User: The target is a MoaD/ThiS family protein from Candidatus Verstraetearchaeota.

Target sequence: MAIRIEFFATLRELLGTNSVELNCADTVGDAIFALIERFGEVFRDAVMEGEKIKEMVKILVNGRDVRELRGLETELSDGDCISIFPPVAGG

Starting nanobody, numbered sequentially along the chain: QWQLVESGGGLVQAGGSLRLSCTASGFTGLVSSWGWYRQTAGNEREWVAFISTRGSTYYADSVKGRFTISRDNAKNTVYLQMNSLKPEDTAVYYCAALLSGYWGFSWGQGTPVTVSS

Predicted starting complex, target first:
């Protein structure tokens, strides 16, 4: 399964890339776990506050806000695109 | 509040097996999905295995064929069966859980696994 992740605003500078591809994610939450593994504390600190994703972080799947879907439980299909926006101040 | 409680770590000889478990103690909802990660000293945490809400399993290449992730939803518990262990599997193993209805994740404190030759 191939999932494309696109980073926006200050996340691009923090991570040093505009996008990555994952092949181990069935849900949005899976993808976030994989990104924390790949980018480490830089990504985790940018999007997490303790155990919660920061309230102002926006995550879209194919342009749709996942909180209008099933949140982190939103299922992914091959070829889906996840867009991640950092807290408002950046963007 | 809830917490993730790992168990089953320890010392084992190369070629041996261990079964790790992790329970979302005190959480009354459903855990949506689970992951296992590991970390050696001086390195960042490495993904090991993941099990989705629908039960799909994924593994890092380094453990495919040797490790099996499974879950028991009734007990809010995830397992990692580790077979044919190698010294390079030595690490602290962490479980992670995506909690249903939450905008976030929970992580365990880790359980050490040492594989001697």
């Amino acid at each position: 399964m191939a999932i494309r992740i696109e980073f926006f605003a200050t996340l691009r500078e923090l991570l040093g890339t505009n996008s990555v591809e994952l092949n181990c994610a069935d849900t949005v939450g899976d993808a976030i776990f994989a990104l924390i593994e790949r980018f480490g504390e830089v990504f985790r600190d940018a999007v997490m506050e303790g155990e919660k994703i920061k309230e102002m972080v926006k995550i879209l799947v194919n342009g749709r806000d996942v909180r209008e879907l099933r949140g982190l439980e939103t299922e992914l299909s091959d070829g889906d695109c996840i867009s991640i926006f950092p807290p408002v101040a950046g963007g | 509040q809830w917490q993730l409680v790992e168990s089953g770590g320890g010392l084992v000889q190369a070629g041996g097996s261990l079964r790790l478990s992790c329970t979302a103690s005190g959480f009354t909802g459903l855990v949506s999905s689970w992951g296992w990660y590991r970390q050696t000293a001086g390195n960042e945490r490495e993904w090991v295995a993941f099990i989705s809400t629908r039960g799909s399993t994924y593994y890092a290449d380094s453990v495919k064929g040797r490790f099996t992730i499974s879950r028991d939803n009734a007990k809010n518990t995830v397992y990692l069966q580790m077979n044919s262990l190698k010294p390079e599997d030595t690490a602290v193993y962490y479980c992670a859980a995506l909690l249903s209805g939450y905008w976030g994740f929970s992580w365990g404190q880790g359980t050490p696994v040492t594989v001697s030759s």

Expert: The structures and binding outcomes here are all predictions, with no measurements behind them.

User: What happens when the binder has isoleucine in place of Ser32 and lysine in place of Thr53?

Expert: Predicted affinity rises, and this becomes the current lead. Ile32 rests against the target's Glu73, as serine does, while Lys53 forms a salt bridge with target Glu75 where threonine has no lasting contact. Hydrogen bonds from binder Tyr58 to target Asp26 and from binder Ser106 to target Glu51 disappear. The new charge pair may help, but neither mutation can be credited alone.

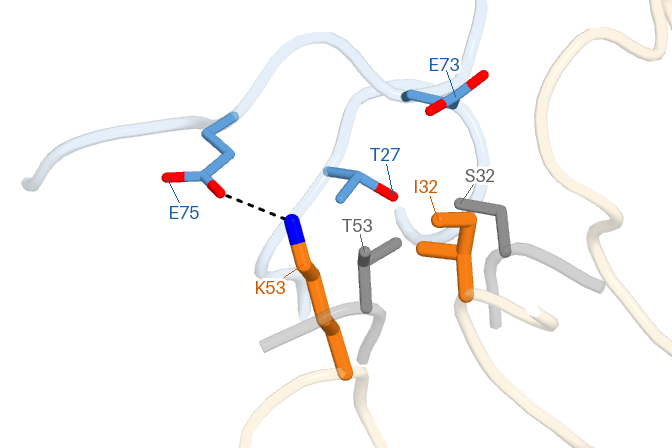
Isoleucine in place of Ser32 and lysine in place of Thr53, with old side chains gray, new ones orange, and target Thr27, Glu73 and Glu75 blue. These views use one predicted model apiece and draw its polar contacts as dashes; only those that persist from model to model count as bonds in the text.

User: What about histidine in place of Tyr58?

Expert: Predicted affinity is about the same, so the current lead stays. Either ring lies against the target's Cys24, suggesting that this contact does not specifically need tyrosine.

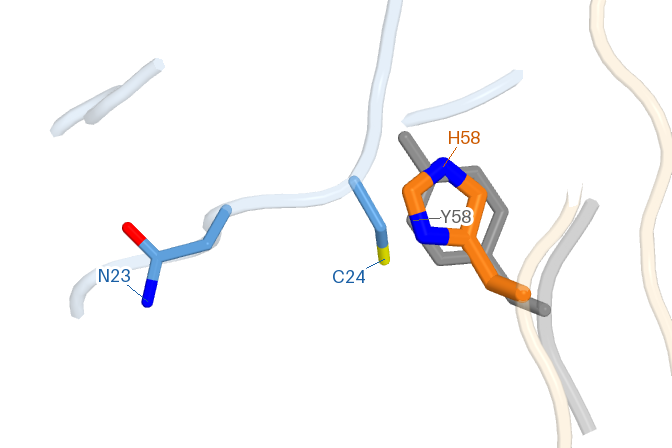
Histidine in place of Tyr58, beside target Asn23 and Cys24.

User: And tyrosine in place of Gly104, in CDR3?

Expert: The variant is expected to be a much weaker binder. Gly104 only grazes target Glu51, Lys52, Ile53 and Leu72, and with tyrosine no reliable binding arrangement emerges. The loop may need glycine's small size or its unusual backbone freedom.

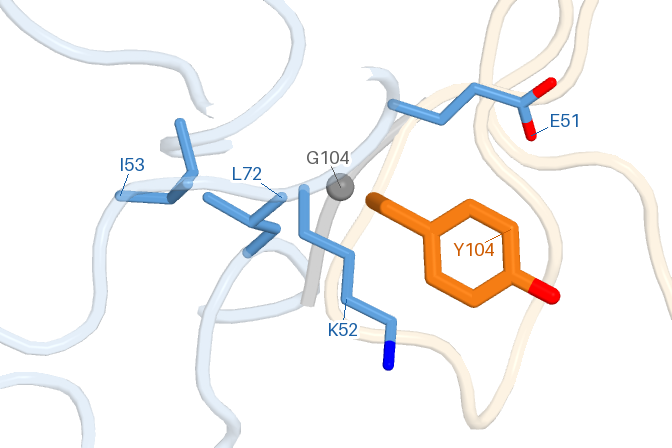
Tyrosine in place of Gly104, with target Glu51, Lys52, Ile53 and Leu72.

User: How does methionine in place of Trp103 fare?

Expert: It comes out behind in the prediction. Trp103 nestles among target Ile53, Ile59, Val66, Arg67, Gly71 and Leu72. Methionine keeps the backbone-to-backbone hydrogen bond with Ile53 but loses a further bond to that backbone, along with the Ile59 and Val66 contacts. Although hydrophobic, its slender chain probably fills this pocket less well than tryptophan's fused rings.

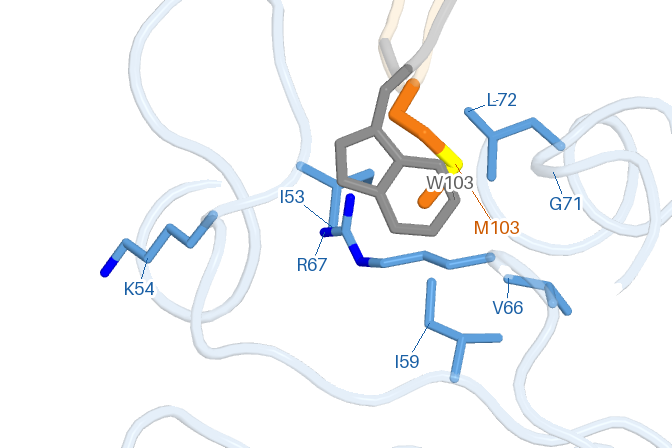
Methionine in place of Trp103, among target Ile53, Ile59, Val66, Arg67 and Leu72.

User: What does lysine in place of Ser33 do, together with valine in place of Tyr58?

Expert: The pair is predicted to weaken binding greatly. In the current lead, Ser33 hydrogen-bonds to target Asp30 and Tyr58 touches target Cys24, whereas the variant cannot be placed with confidence. Lysine could be too long here despite its complementary charge, though valine may also contribute.

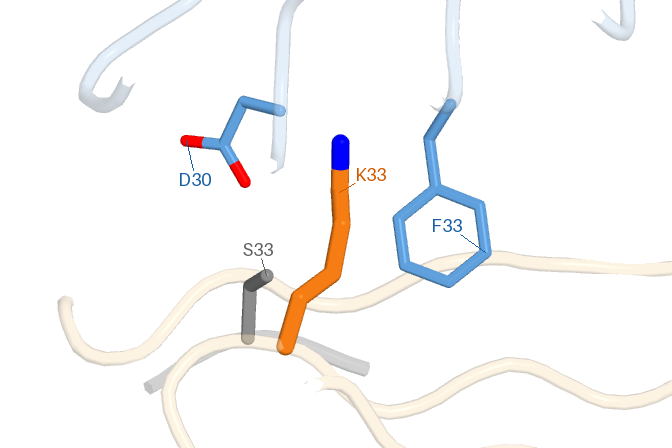
Lysine in place of Ser33, near target Asp30 and Phe33.

User: What about lysine in place of Ser100?

Expert: Predicted affinity falls. Serine's hydrogen bond to target Glu73 gives way to simple packing, and lysine brings its positive charge near target Arg70. The lost bond and the repulsion are both plausible costs.

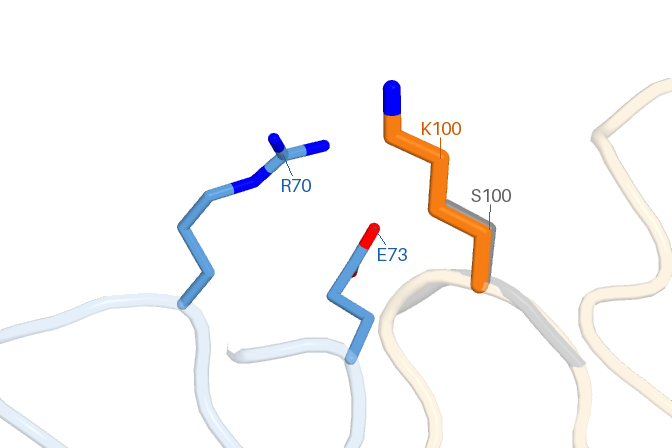
Lysine in place of Ser100, with target Arg70 and Glu73.

User: This round puts tyrosine in place of Phe50 and histidine in place of Phe105. What follows?

Expert: The predicted effect is strongly negative, with no dependable model of the complex. In the current lead, Phe50 touches target Asp30, while Phe105 sits against target Gly29, Ile32, Phe33 and Met48. A more polar histidine probably suits that greasy patch poorly, but this round cannot separate the mutations.

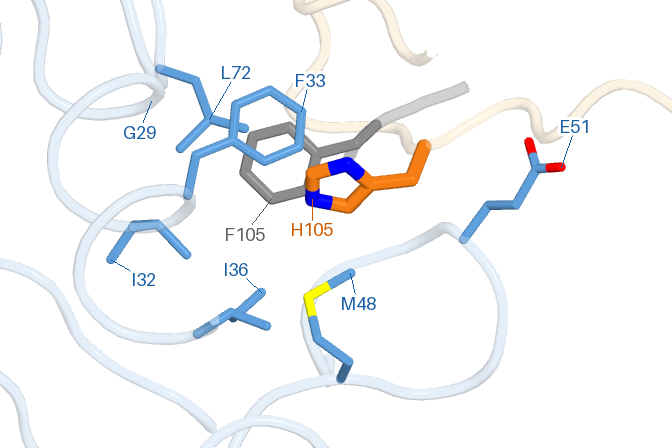
Histidine in place of Phe105, overlaid on the earlier pose near target Gly29, Ile32, Phe33 and Met48.

User: And arginine in place of Tyr102 with aspartate in place of Trp103?

Expert: Predicted affinity falls sharply. Tyr102 ordinarily leans on target Lys52 and Trp103 fills the pocket by target Ile53, but the variant's placement is uncertain. Arginine might repel Lys52, and burying aspartate among nonpolar groups is usually costly, so either could be responsible.

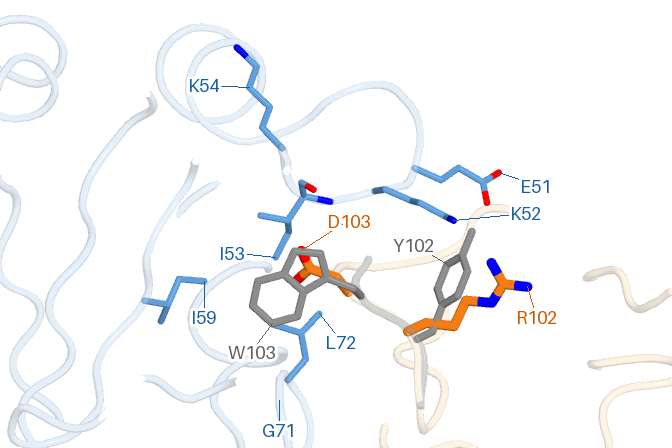
Arginine in place of Tyr102 and aspartate in place of Trp103, overlaid on the earlier pose near target Lys52, Ile53, Ile59 and Leu72.

User: What happens with tyrosines in place of the binder's Ile32 and Leu98?

Expert: This design comes out far behind in the prediction. Binder Ile32 contacts target Glu73, and Leu98 fits against target Gly29 and Leu72. With both replaced, no convincing bound structure appears, perhaps because one or both rings crowd the interface.

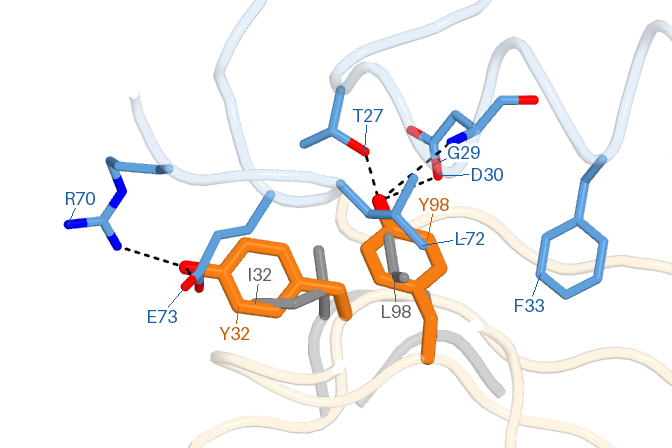
Tyrosines in place of binder Ile32 and Leu98, near target Gly29, Leu72 and Glu73.

User: How about proline in place of Phe50?

Expert: Predicted binding is essentially unchanged, and the mutation is not carried forward. Proline gives up the contact with target Asp30, while binder Trp47 gains one with target Phe33. The ring at position 50 seems dispensable, possibly because other packing compensates.

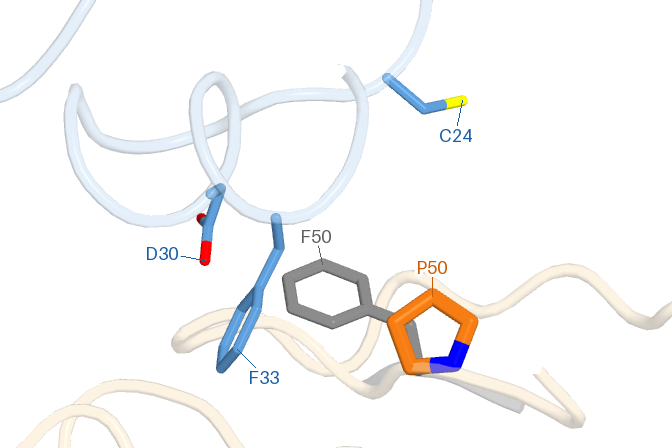
Proline in place of Phe50, with target Cys24, Asp30 and Phe33.

User: What does serine in place of Phe105 do?

Expert: It is predicted to weaken binding severely, leaving no trustworthy arrangement of the two proteins. Small, polar serine presumably cannot cover target Ile32, Phe33 and Met48 as phenylalanine does. This time the loss traces to position 105 alone.

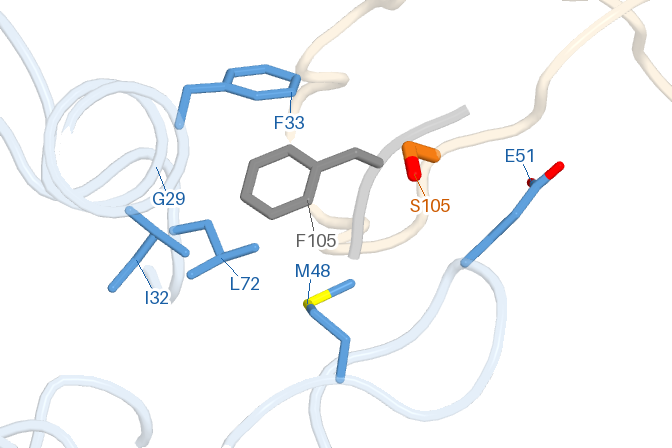
Serine in place of Phe105, overlaid on the earlier pose beside target Ile32, Phe33 and Met48.

User: And tyrosine in place of Phe105?

Expert: That is expected to be a weaker binder. Tyrosine retains the backbone hydrogen bond to target Glu51 and touches target Phe33 and Met48, but loses target Gly29 and Ile32. Binder Tyr102 also loses contact with target Lys52. The ring apparently preserves part of the fit, while its added hydroxyl is hard to accommodate.

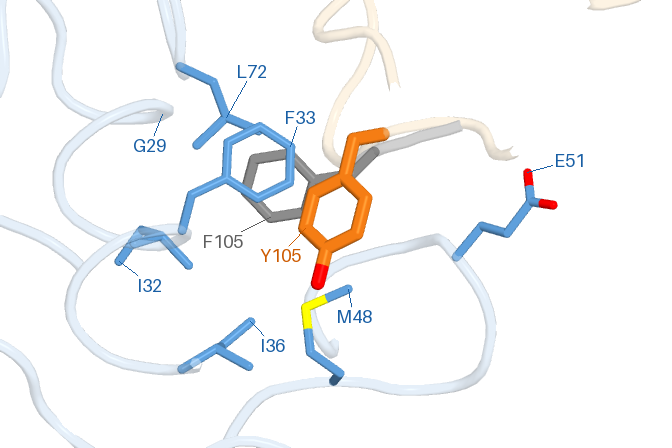
Tyrosine in place of Phe105, among target Gly29, Ile32, Phe33, Met48 and Glu51.

User: What about glutamine in place of Lys53 plus asparagine in place of Tyr102?

Expert: Predicted affinity falls steeply, and the binding geometry becomes uncertain. Glutamine lacks the charge for Lys53's salt bridge to target Glu75, and asparagine lacks the ring that Tyr102 lays against target Lys52. Which matters more is unresolved.

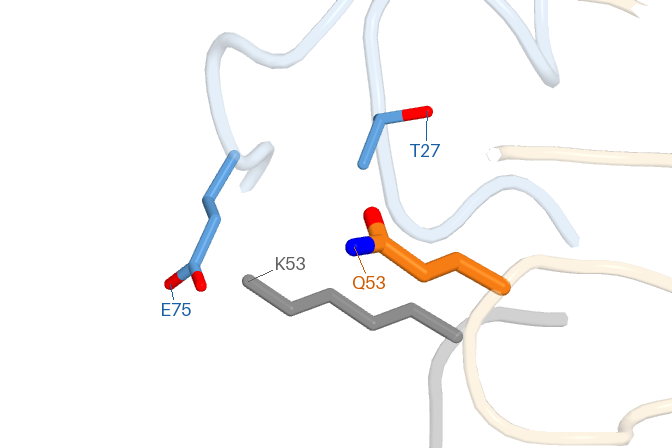
Glutamine in place of Lys53, near target Thr27 and Glu75.

User: How do phenylalanine in place of Tyr58 and arginine in place of Ser100 fare?

Expert: Their predicted effect is negative. Phenylalanine keeps the contact with target Cys24. Arginine exchanges serine's hydrogen bond for a salt bridge with target Glu73, but also approaches target Arg70. The resemblance to lysine here suggests that repulsion offsets the attraction, although arginine is not tested alone.

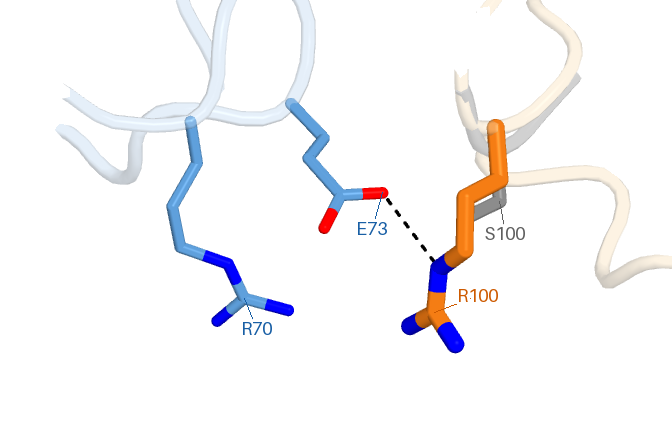
Arginine in place of Ser100, with target Arg70 and Glu73.

User: What happens with tyrosine in place of Gly35, in CDR1?

Expert: This is expected to be a much stronger binder, and it becomes the current lead. Glycine has no lasting target contact, whereas tyrosine packs against target Asp30 and Phe33 and hydrogen-bonds to Asp30. Binder Tyr58 also regains its hydrogen bond to target Asp26, though binder Lys53 loses its salt bridge. The ring probably fills space left empty by glycine.

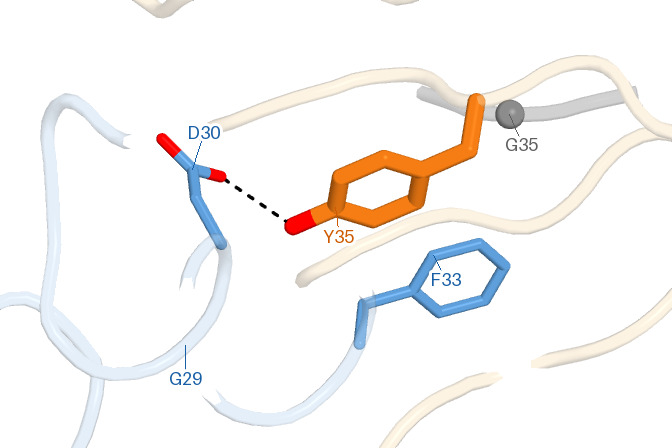
Tyrosine in place of Gly35, beside target Gly29, Asp30 and Phe33.

User: On that design, what does aspartate in place of Trp103 do by itself?

Expert: It comes out far behind in the prediction. Aspartate hydrogen-bonds to the backbone of target Leu72, but tryptophan's pocket contacts and bonds to target Ile53 vanish. A short, charged group appears to be a poor substitute for that broad nonpolar surface.

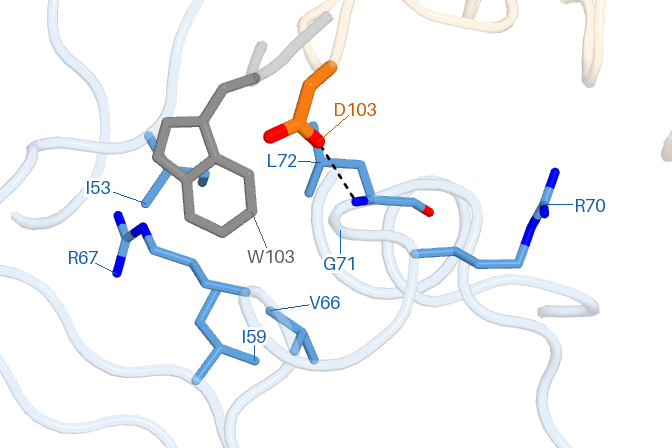
Aspartate in place of Trp103, among target Ile53, Ile59, Val66 and Leu72.

User: And glutamine in place of Trp103?

Expert: Predicted affinity falls. Glutamine hydrogen-bonds to target Glu73 and the backbones of target Arg70 and Leu72, and still touches target Gly71. It loses the bonds to target Ile53 and the remaining pocket contacts, suggesting that new polar bonds cannot repay the lost fit.

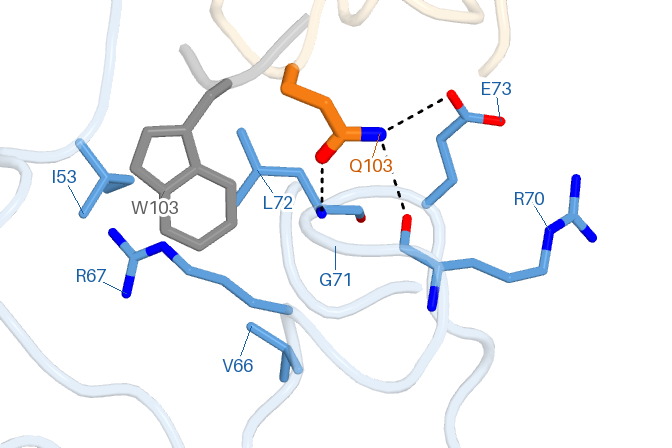
Glutamine in place of Trp103, with target Ile53, Arg70, Gly71, Leu72 and Glu73.

User: What about glycine in place of Ser33?

Expert: The mutation is predicted to weaken binding. Removing serine's hydroxyl removes its hydrogen bond to target Asp30, and no contact replaces it. That bond probably contributes, though glycine may also loosen the loop.

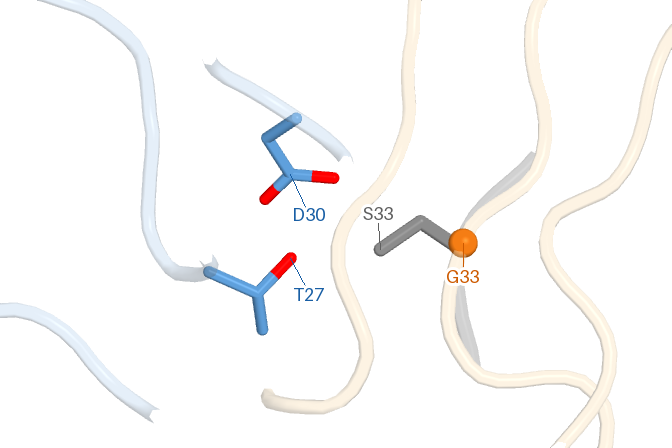
Glycine in place of Ser33, near target Thr27 and Asp30.

User: How does tryptophan in place of Tyr35 fare?

Expert: It comes out ahead in the prediction and becomes the current lead. Tryptophan stays against target Phe33 but gives up tyrosine's contacts with target Asp30, so that hydrogen bond seems unnecessary. Elsewhere, binder Tyr37 gains a hydrogen bond to target Glu37, while binder Tyr58 loses its bond to target Asp26. Binder Lys53 recovers its salt bridge with target Glu75 and no longer lies near target Arg70. The gain could reflect the larger ring, these surrounding shifts, or both.

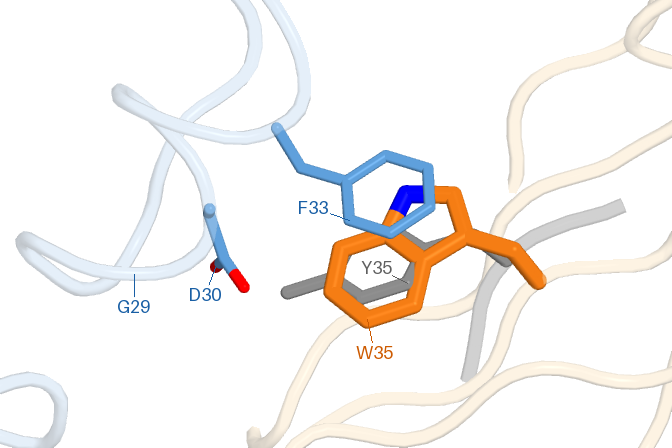
Tryptophan in place of Tyr35, beside target Gly29, Asp30 and Phe33.

User: Which design is best overall?

Expert: It is the one with isoleucine in place of Ser32, tryptophan in place of Gly35 and lysine in place of Thr53. It is expected to be a much stronger binder than the starting nanobody, and its interface is modelled with confidence.

Final sequence: QWQLVESGGGLVQAGGSLRLSCTASGFTGLVISWWWYRQTAGNEREWVAFISKRGSTYYADSVKGRFTISRDNAKNTVYLQMNSLKPEDTAVYYCAALLSGYWGFSWGQGTPVTVSS

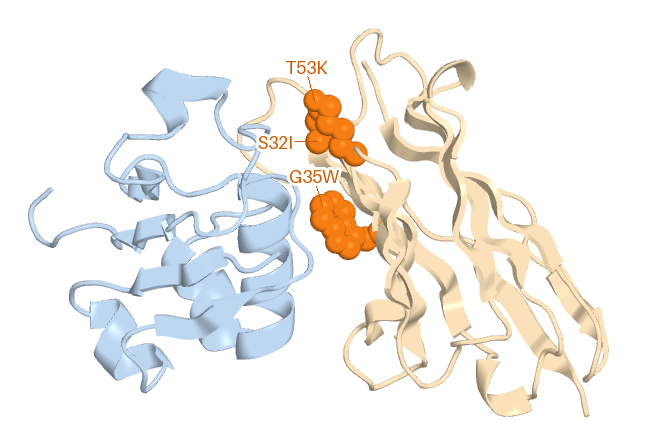
The whole final complex, with the target pale blue, the binder pale orange and side chains that differ from the start as orange spheres.

User: What does this target want from a binder?

Expert: The predictions favor large aromatic side chains on its nonpolar surfaces: binder Trp103 in the pocket lined by target Ile53, Ile59, Val66 and Leu72, binder Phe105 against target Ile32, Phe33 and Met48, and a ring at binder position 35, preferably tryptophan, against target Phe33.

Around these, they favor small binder residues, with glycine at 104 and serines at 33 and 100 that hydrogen-bond to target Asp30 and Glu73, respectively. Binder Ile32 and Lys53 are favored as a pair, while positions 50 and 58 tolerate some change.

They argue against smaller or more polar replacements at 103, added polarity or loss of the ring at 105, bulk at 104, and positive charge at 100, where the target's Arg70 lies close by.